Target, an archaeal S-methyl-5'-thioadenosine phosphorylase: MNFNNKDIEIGIIGGSGADIDLQDVKDVKIYTPYGAPSDLIKIGKFGNKKVAFLERHGPKHILPPHSINYRANIWAMKELGVKRIFSPCAVGGLTPKTDKGVFVVVDQYIDRTYGRKQTFYDGGEVCHISQADPFCPEINDLFYKTGVDIGLNIIKGGTYICVNGPRFSTRAESRMFAQWGGDIIGMTVFPEVVLAAEMNMCYSSIATVTDLDCWASECPNCGIVMYGDKCSKCEGPIKPMVVSIEEVIETMNQNTDNLRKLIENVIPKIPSELGCQCSHRKDGAIF

Starting minibinder: MKERLLAFLREFRAWFRREHGDRPHPSYRDVLEFMDEHGERFFGGEMEQARDILYYVAMRFLR

All structures here, and every gain, loss or lack of change in binding, were computed rather than measured.

## Variant 1: D52F

Binder D52, in helix 3, touched target S16, hydrogen-bonded to the backbone of G17 and sat near the like-charged E55. Given D52F, the binder was predicted to bind better, and this variant became the current lead.

The phenylalanine lay against target G15, S16, G17, A90 and M252. Glycines leave the backbone exposed for a flat ring to rest on, and alanine and methionine offer nonpolar surface. This packing, along with relief of the charge repulsion, probably outweighed the lost hydrogen bond.

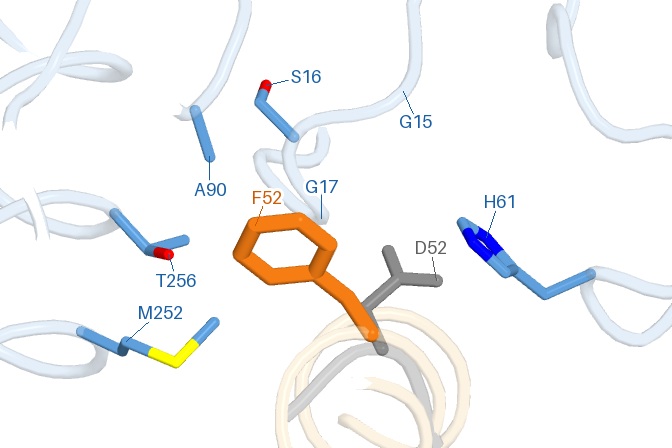
D52F near target G15, S16, G17, A90 and M252, with the old side chain in gray, the new one in orange and target residues in blue. Here and below, any dashes link polar atoms that lie close in one sampled model; the text goes by what most predictions agree on, which may be fewer bonds.

## Variant 2: I53F

Binder I53 rested against I249, M252 and N253 on a target helix. I53F made predicted binding far worse, and the lead was unchanged.

The ring reached target T256 but left I249. Binder M1 and Q49 lost their contacts with N253, and Q49 also left T256, although binder Y56 gained a hydrogen bond to target T210. A rigid ring may fit this spot poorly and displace its neighbors.

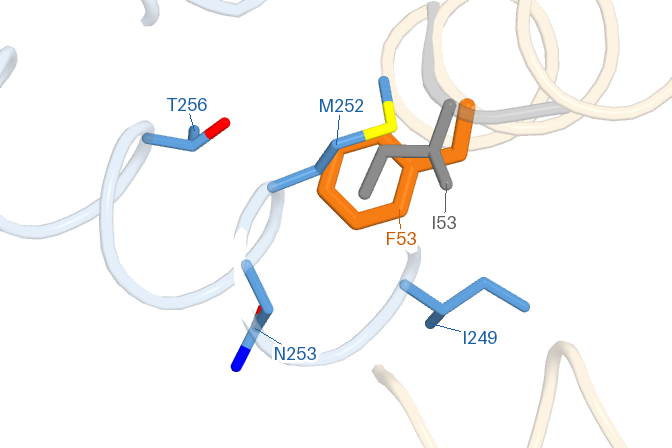
I53F with target I249, M252, N253 and T256.

## Variant 3: F52Y

The lead's F52 covered target G15, S16, G17, A90 and M252. In this background, F52Y appeared unfavorable to modelled binding and was not kept.

Tyrosine held G15, S16 and M252 but lost G17 and A90. Binder Y56 also exchanged its contact with target F168 for a hydrogen bond to T210. The added hydroxyl found no hydrogen-bond partner on the target, so it likely had nothing to offer in return for the shifted packing.

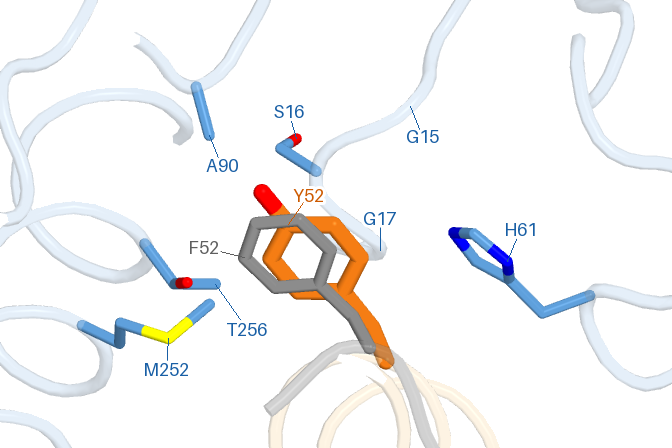
F52Y with target G15, S16, G17, A90 and M252.

## Variant 4: F61I

Binder F61, near the end of helix 3, lay across target S244, I245 and V248. With F61I, the binder was expected to bind worse, so phenylalanine stayed.

Isoleucine reached only I245. Other contacts rearranged, with binder Y28 losing its hydrogen bond to target K60 and binder F52 moving from target A90 to T256. Nonpolar character alone was apparently insufficient, perhaps because a shorter side chain could not span the patch.

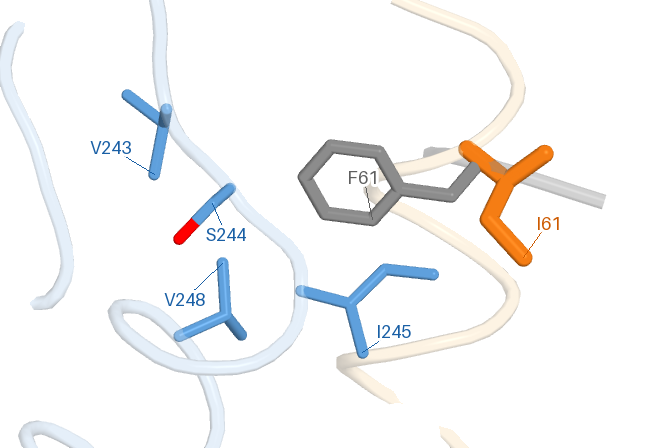
F61I with target S244, I245 and V248.

## Variant 5: R51W

Binder R51, in helix 3, leaned against K60 in a target loop. R51W left predicted binding about the same and was not adopted.

Tryptophan also contacted K60, while binder I53 slipped away from target I249. Removing a positive charge beside a lysine might be expected to help, but this large ring brought no net benefit.

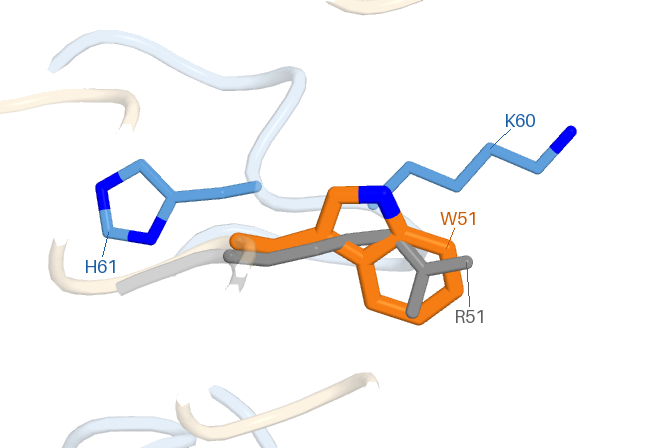
R51W beside target K60 and H61.

## Variant 6: R51Y

The lead still had R51 against target K60. Placed there, R51Y looked favorable to computed binding, and the current lead became R51Y+D52F.

Tyrosine kept the K60 contact, and binder I53 again lost target I249. An aromatic ring can lie well along a lysine side chain, and tyrosine's size may suit this site better than tryptophan's. The contacts, however, were the same for both and did not explain the difference.

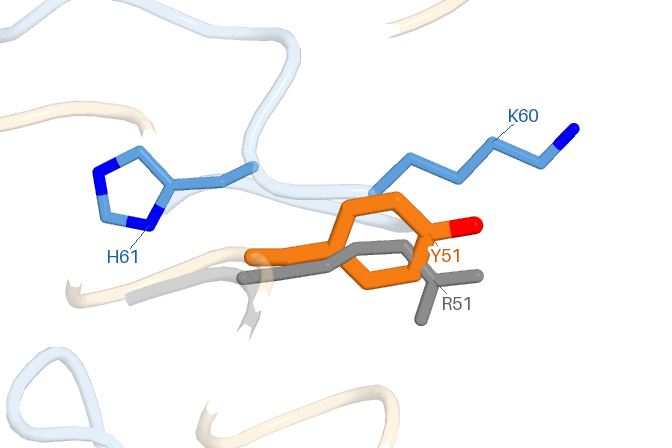
R51Y beside target K60 and H61.

## Variant 7: F52Y

Binder F52, now next to Y51, still touched target G15, S16, G17, A90 and M252. Given F52Y, this lead was predicted to bind about as well as before, and F52 was retained.

This time tyrosine preserved all of phenylalanine's contacts. Taken with variant 3, this suggested that the ring did the useful work, while the hydroxyl was at best tolerated, depending on the surrounding binder residues.

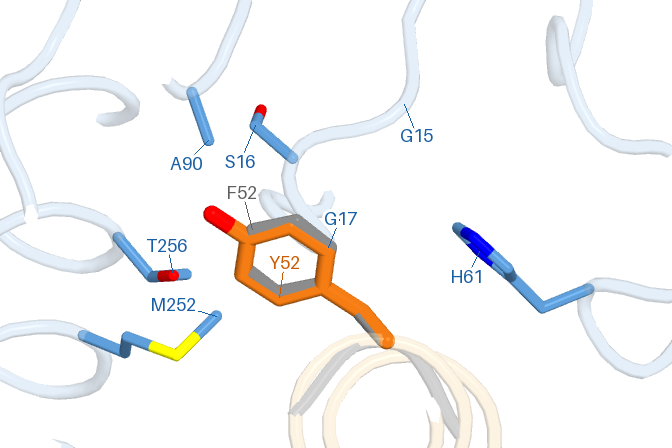
F52Y in the R51Y background, with target G15, S16, G17, A90 and M252.

## Variant 8: Q49Y

Binder Q49, in helix 3, hydrogen-bonded to target N253 and touched T256. Q49Y made no real difference to predicted binding and was set aside.

Tyrosine kept both interactions and reached target G17. Elsewhere, binder E48 gained a hydrogen bond to the backbone of target K60, but binder F52 lost target A90. The gains and the loss may have offset each other.

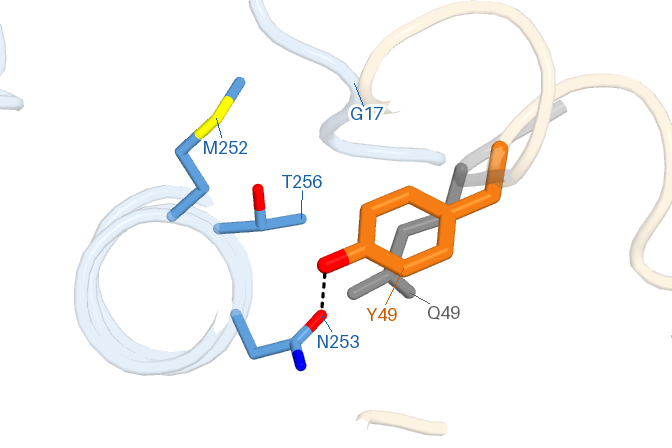
Q49Y with target G17, N253 and T256.

## Variant 9: R60K

Binder R60 formed a salt bridge with target D211 and touched F168. R60K seemed inconsequential for modelled binding, and the lead kept its arginine.

Lysine reproduced both contacts. A positive charge on a long, flexible side chain was probably enough here, with no particular need for arginine's guanidinium group.

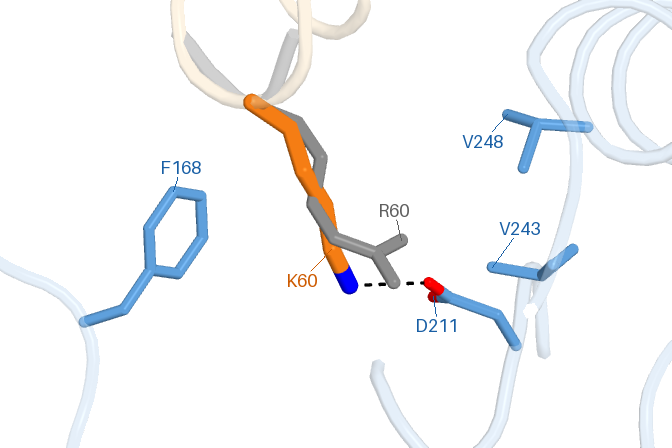
R60K with target F168 and D211.

## Variant 10: Y28Q

Binder Y28, in helix 2, hydrogen-bonded to the backbone of target K60 and rested against H61. With Y28Q, the binder was expected to bind far worse, and the mutation was dropped.

Glutamine made a hydrogen bond to the backbone of H61 instead, giving up both original interactions. Tyrosine likely suited this loop because it combined a ring for the histidine with the reach to bond to the K60 backbone. A different hydrogen bond did not replace that combination.

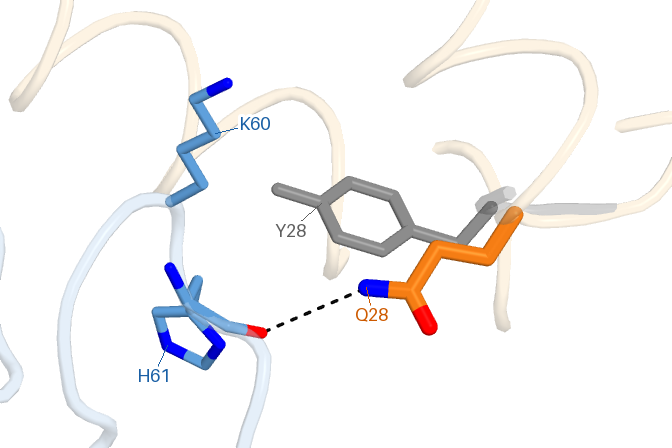
Y28Q with target K60 and H61.

## Variant 11: I53H

In the current lead, binder I53 contacted only target M252. I53H weakened predicted binding and was not carried forward.

Histidine kept M252 and hydrogen-bonded to target N253, but binder Q49 lost its own bond to N253. Binder Y56 again traded target F168 for T210, and binder K2 gained packing against target E250. Histidine and phenylalanine both disturbed Q49, suggesting that rings at position 53 interfere with nearby contacts whether or not they are polar.

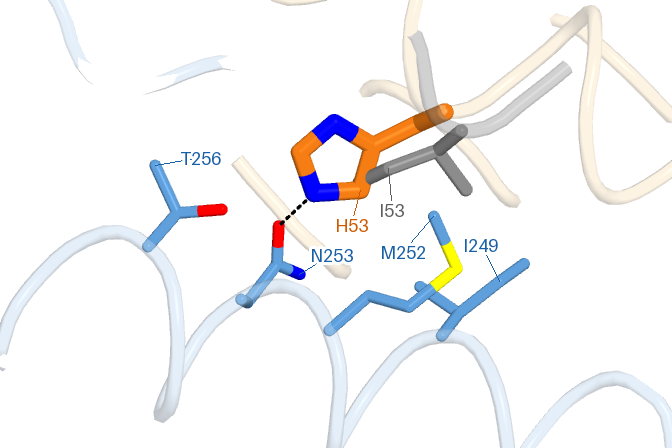
I53H with target I249, M252, N253 and T256.

## Variant 12: F61M

Binder F61 still spanned target S244, I245 and V248. In the lead, F61M appeared unfavorable to computed binding, so it was discarded.

Methionine, like isoleucine, touched only I245. Binder Y56 gained target A90 but lost F168, V248 and its hydrogen bond to D211. A flexible chain apparently could not stand in for the broad ring, which may also have helped hold Y56 in place.

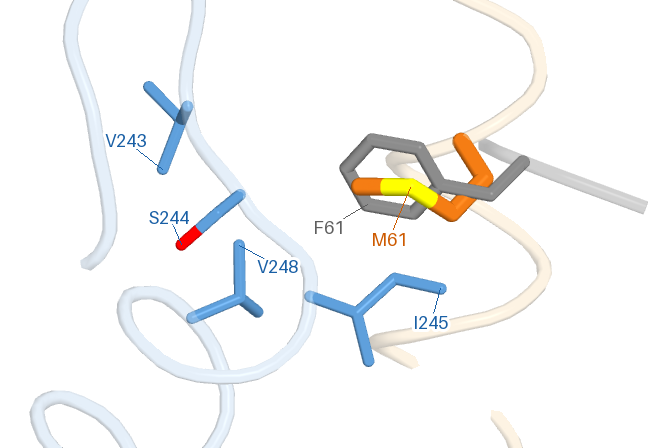
F61M with target S244, I245 and V248.

## Variant 13: Q49R

Binder Q49 still bonded to target N253 and lay against T256. Given Q49R, the binder was predicted to bind better, making Q49R+R51Y+D52F the current lead.

Arginine preserved those interactions and added a salt bridge to target D257, while binder I53 regained target I249. The salt bridge, which neither glutamine nor tyrosine could form, was the likely source of the gain and apparently outweighed the nearness of the positively charged target R260.

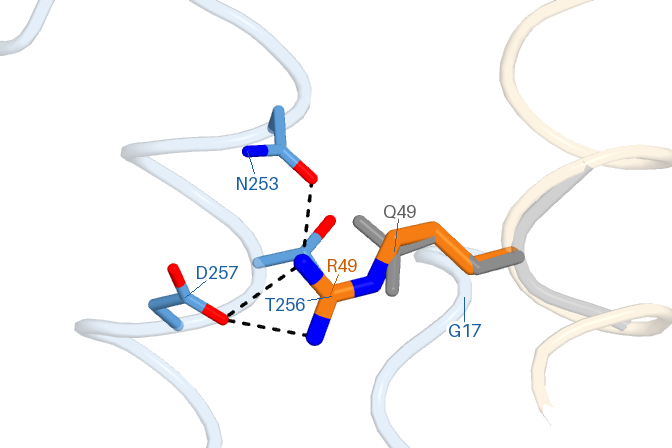
Q49R with target N253, T256 and D257.

## Variant 14: K2V

Binder K2, in helix 1, touched target E246 and I249 and formed a salt bridge with E250. K2V improved predicted binding and joined the current lead.

Valine gave up the salt bridge and the E246 contact, and settled against I249, E250 and N253. Exposed salt bridges often contribute little because water competes for both charges. A compact nonpolar side chain beside I249 may have been worth more.

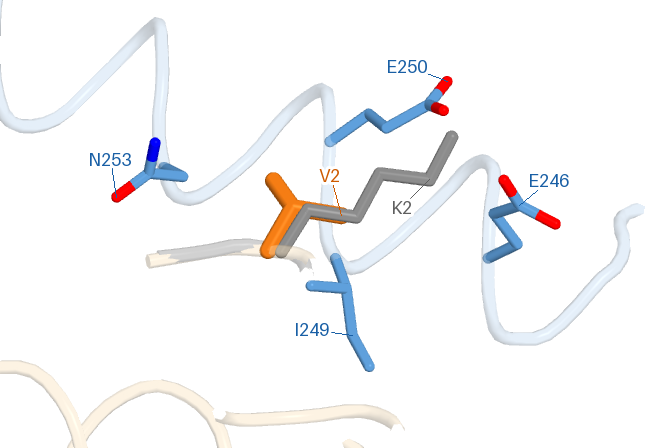
K2V with target E246, I249, E250 and N253.

## Variant 15: Y55R

Binder Y55, in helix 3, lay against target H61. Y55R seemed to have little effect on modelled binding, and tyrosine remained.

Arginine kept that contact and added hydrogen bonds to target H57 and the H61 backbone. Binder E48 and Y51 also gained contacts with H61, while binder Y28 lost its own. The new interactions may only have repaid that loss and the cost of stripping water from a charged group.

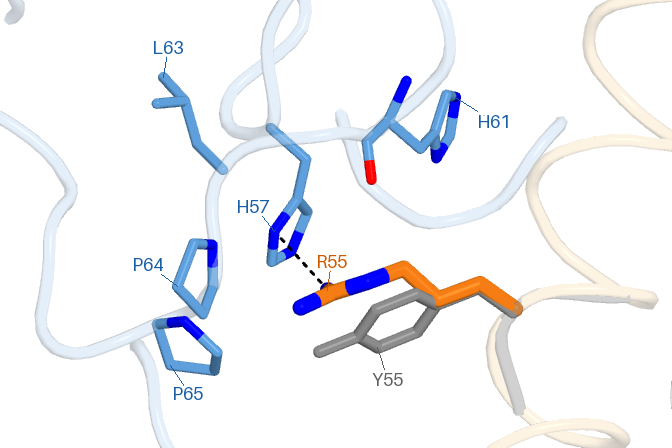
Y55R with target H57 and H61.

## Variant 16: F61A

The lead's F61 covered target S244, I245 and V248. With F61A, the binder was expected to bind worse, and the lead stood.

Alanine retained only I245. Binder Y56 lost target F168, and binder R49 lost a hydrogen bond to the backbone of target N253 and lay close to the like-charged R260. As with isoleucine and methionine, leaving S244 and V248 uncovered was the likely cost.

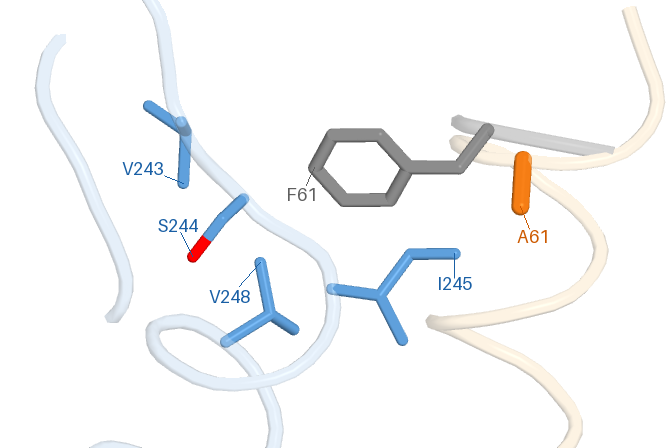
F61A with target S244, I245 and V248.

## Final design and target preferences

The best design carried K2V+Q49R+R51Y+D52F. It was predicted to bind far better than the starting minibinder, with a confidently modelled interface.

Final sequence: MVERLLAFLREFRAWFRREHGDRPHPSYRDVLEFMDEHGERFFGGEMERAYFILYYVAMRFLR

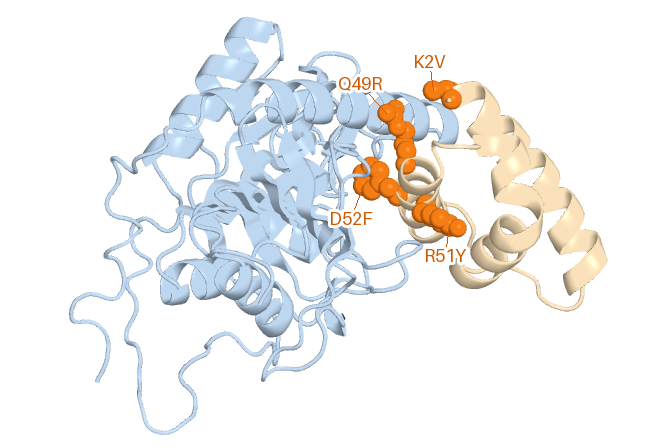
The final complex, with the target in pale blue, the binder in pale orange and side chains that differ from the start as orange spheres.

Binder helix 3 carried most of the interface, and the predictions favored specific shapes along it. They favored phenylalanine at 52, over target G15–G17, A90 and M252, where aspartate did worse and tyrosine offered no gain. They favored phenylalanine at 61 to span target S244, I245 and V248, and isoleucine at 53 against target I249, M252 and N253. In helix 1, valine was preferred to lysine at position 2, beside target I249.

At the target's K60–H61 loop, the predictions favored tyrosine at binder 28 and 51, while 55 accepted tyrosine or arginine. Positive charge suited binder 49, where arginine reached target D257, and binder 60, where arginine or lysine paired with target D211. Binder Y56, touching target F168, D211, V248 and M252, was never mutated, so its preferences remained untested.

The changes to avoid, according to the predictions, were rings at binder 53, aliphatic replacements at 61 and glutamine in place of the tyrosine at 28. New hydrogen bonds were not favored when they came at the expense of existing packing.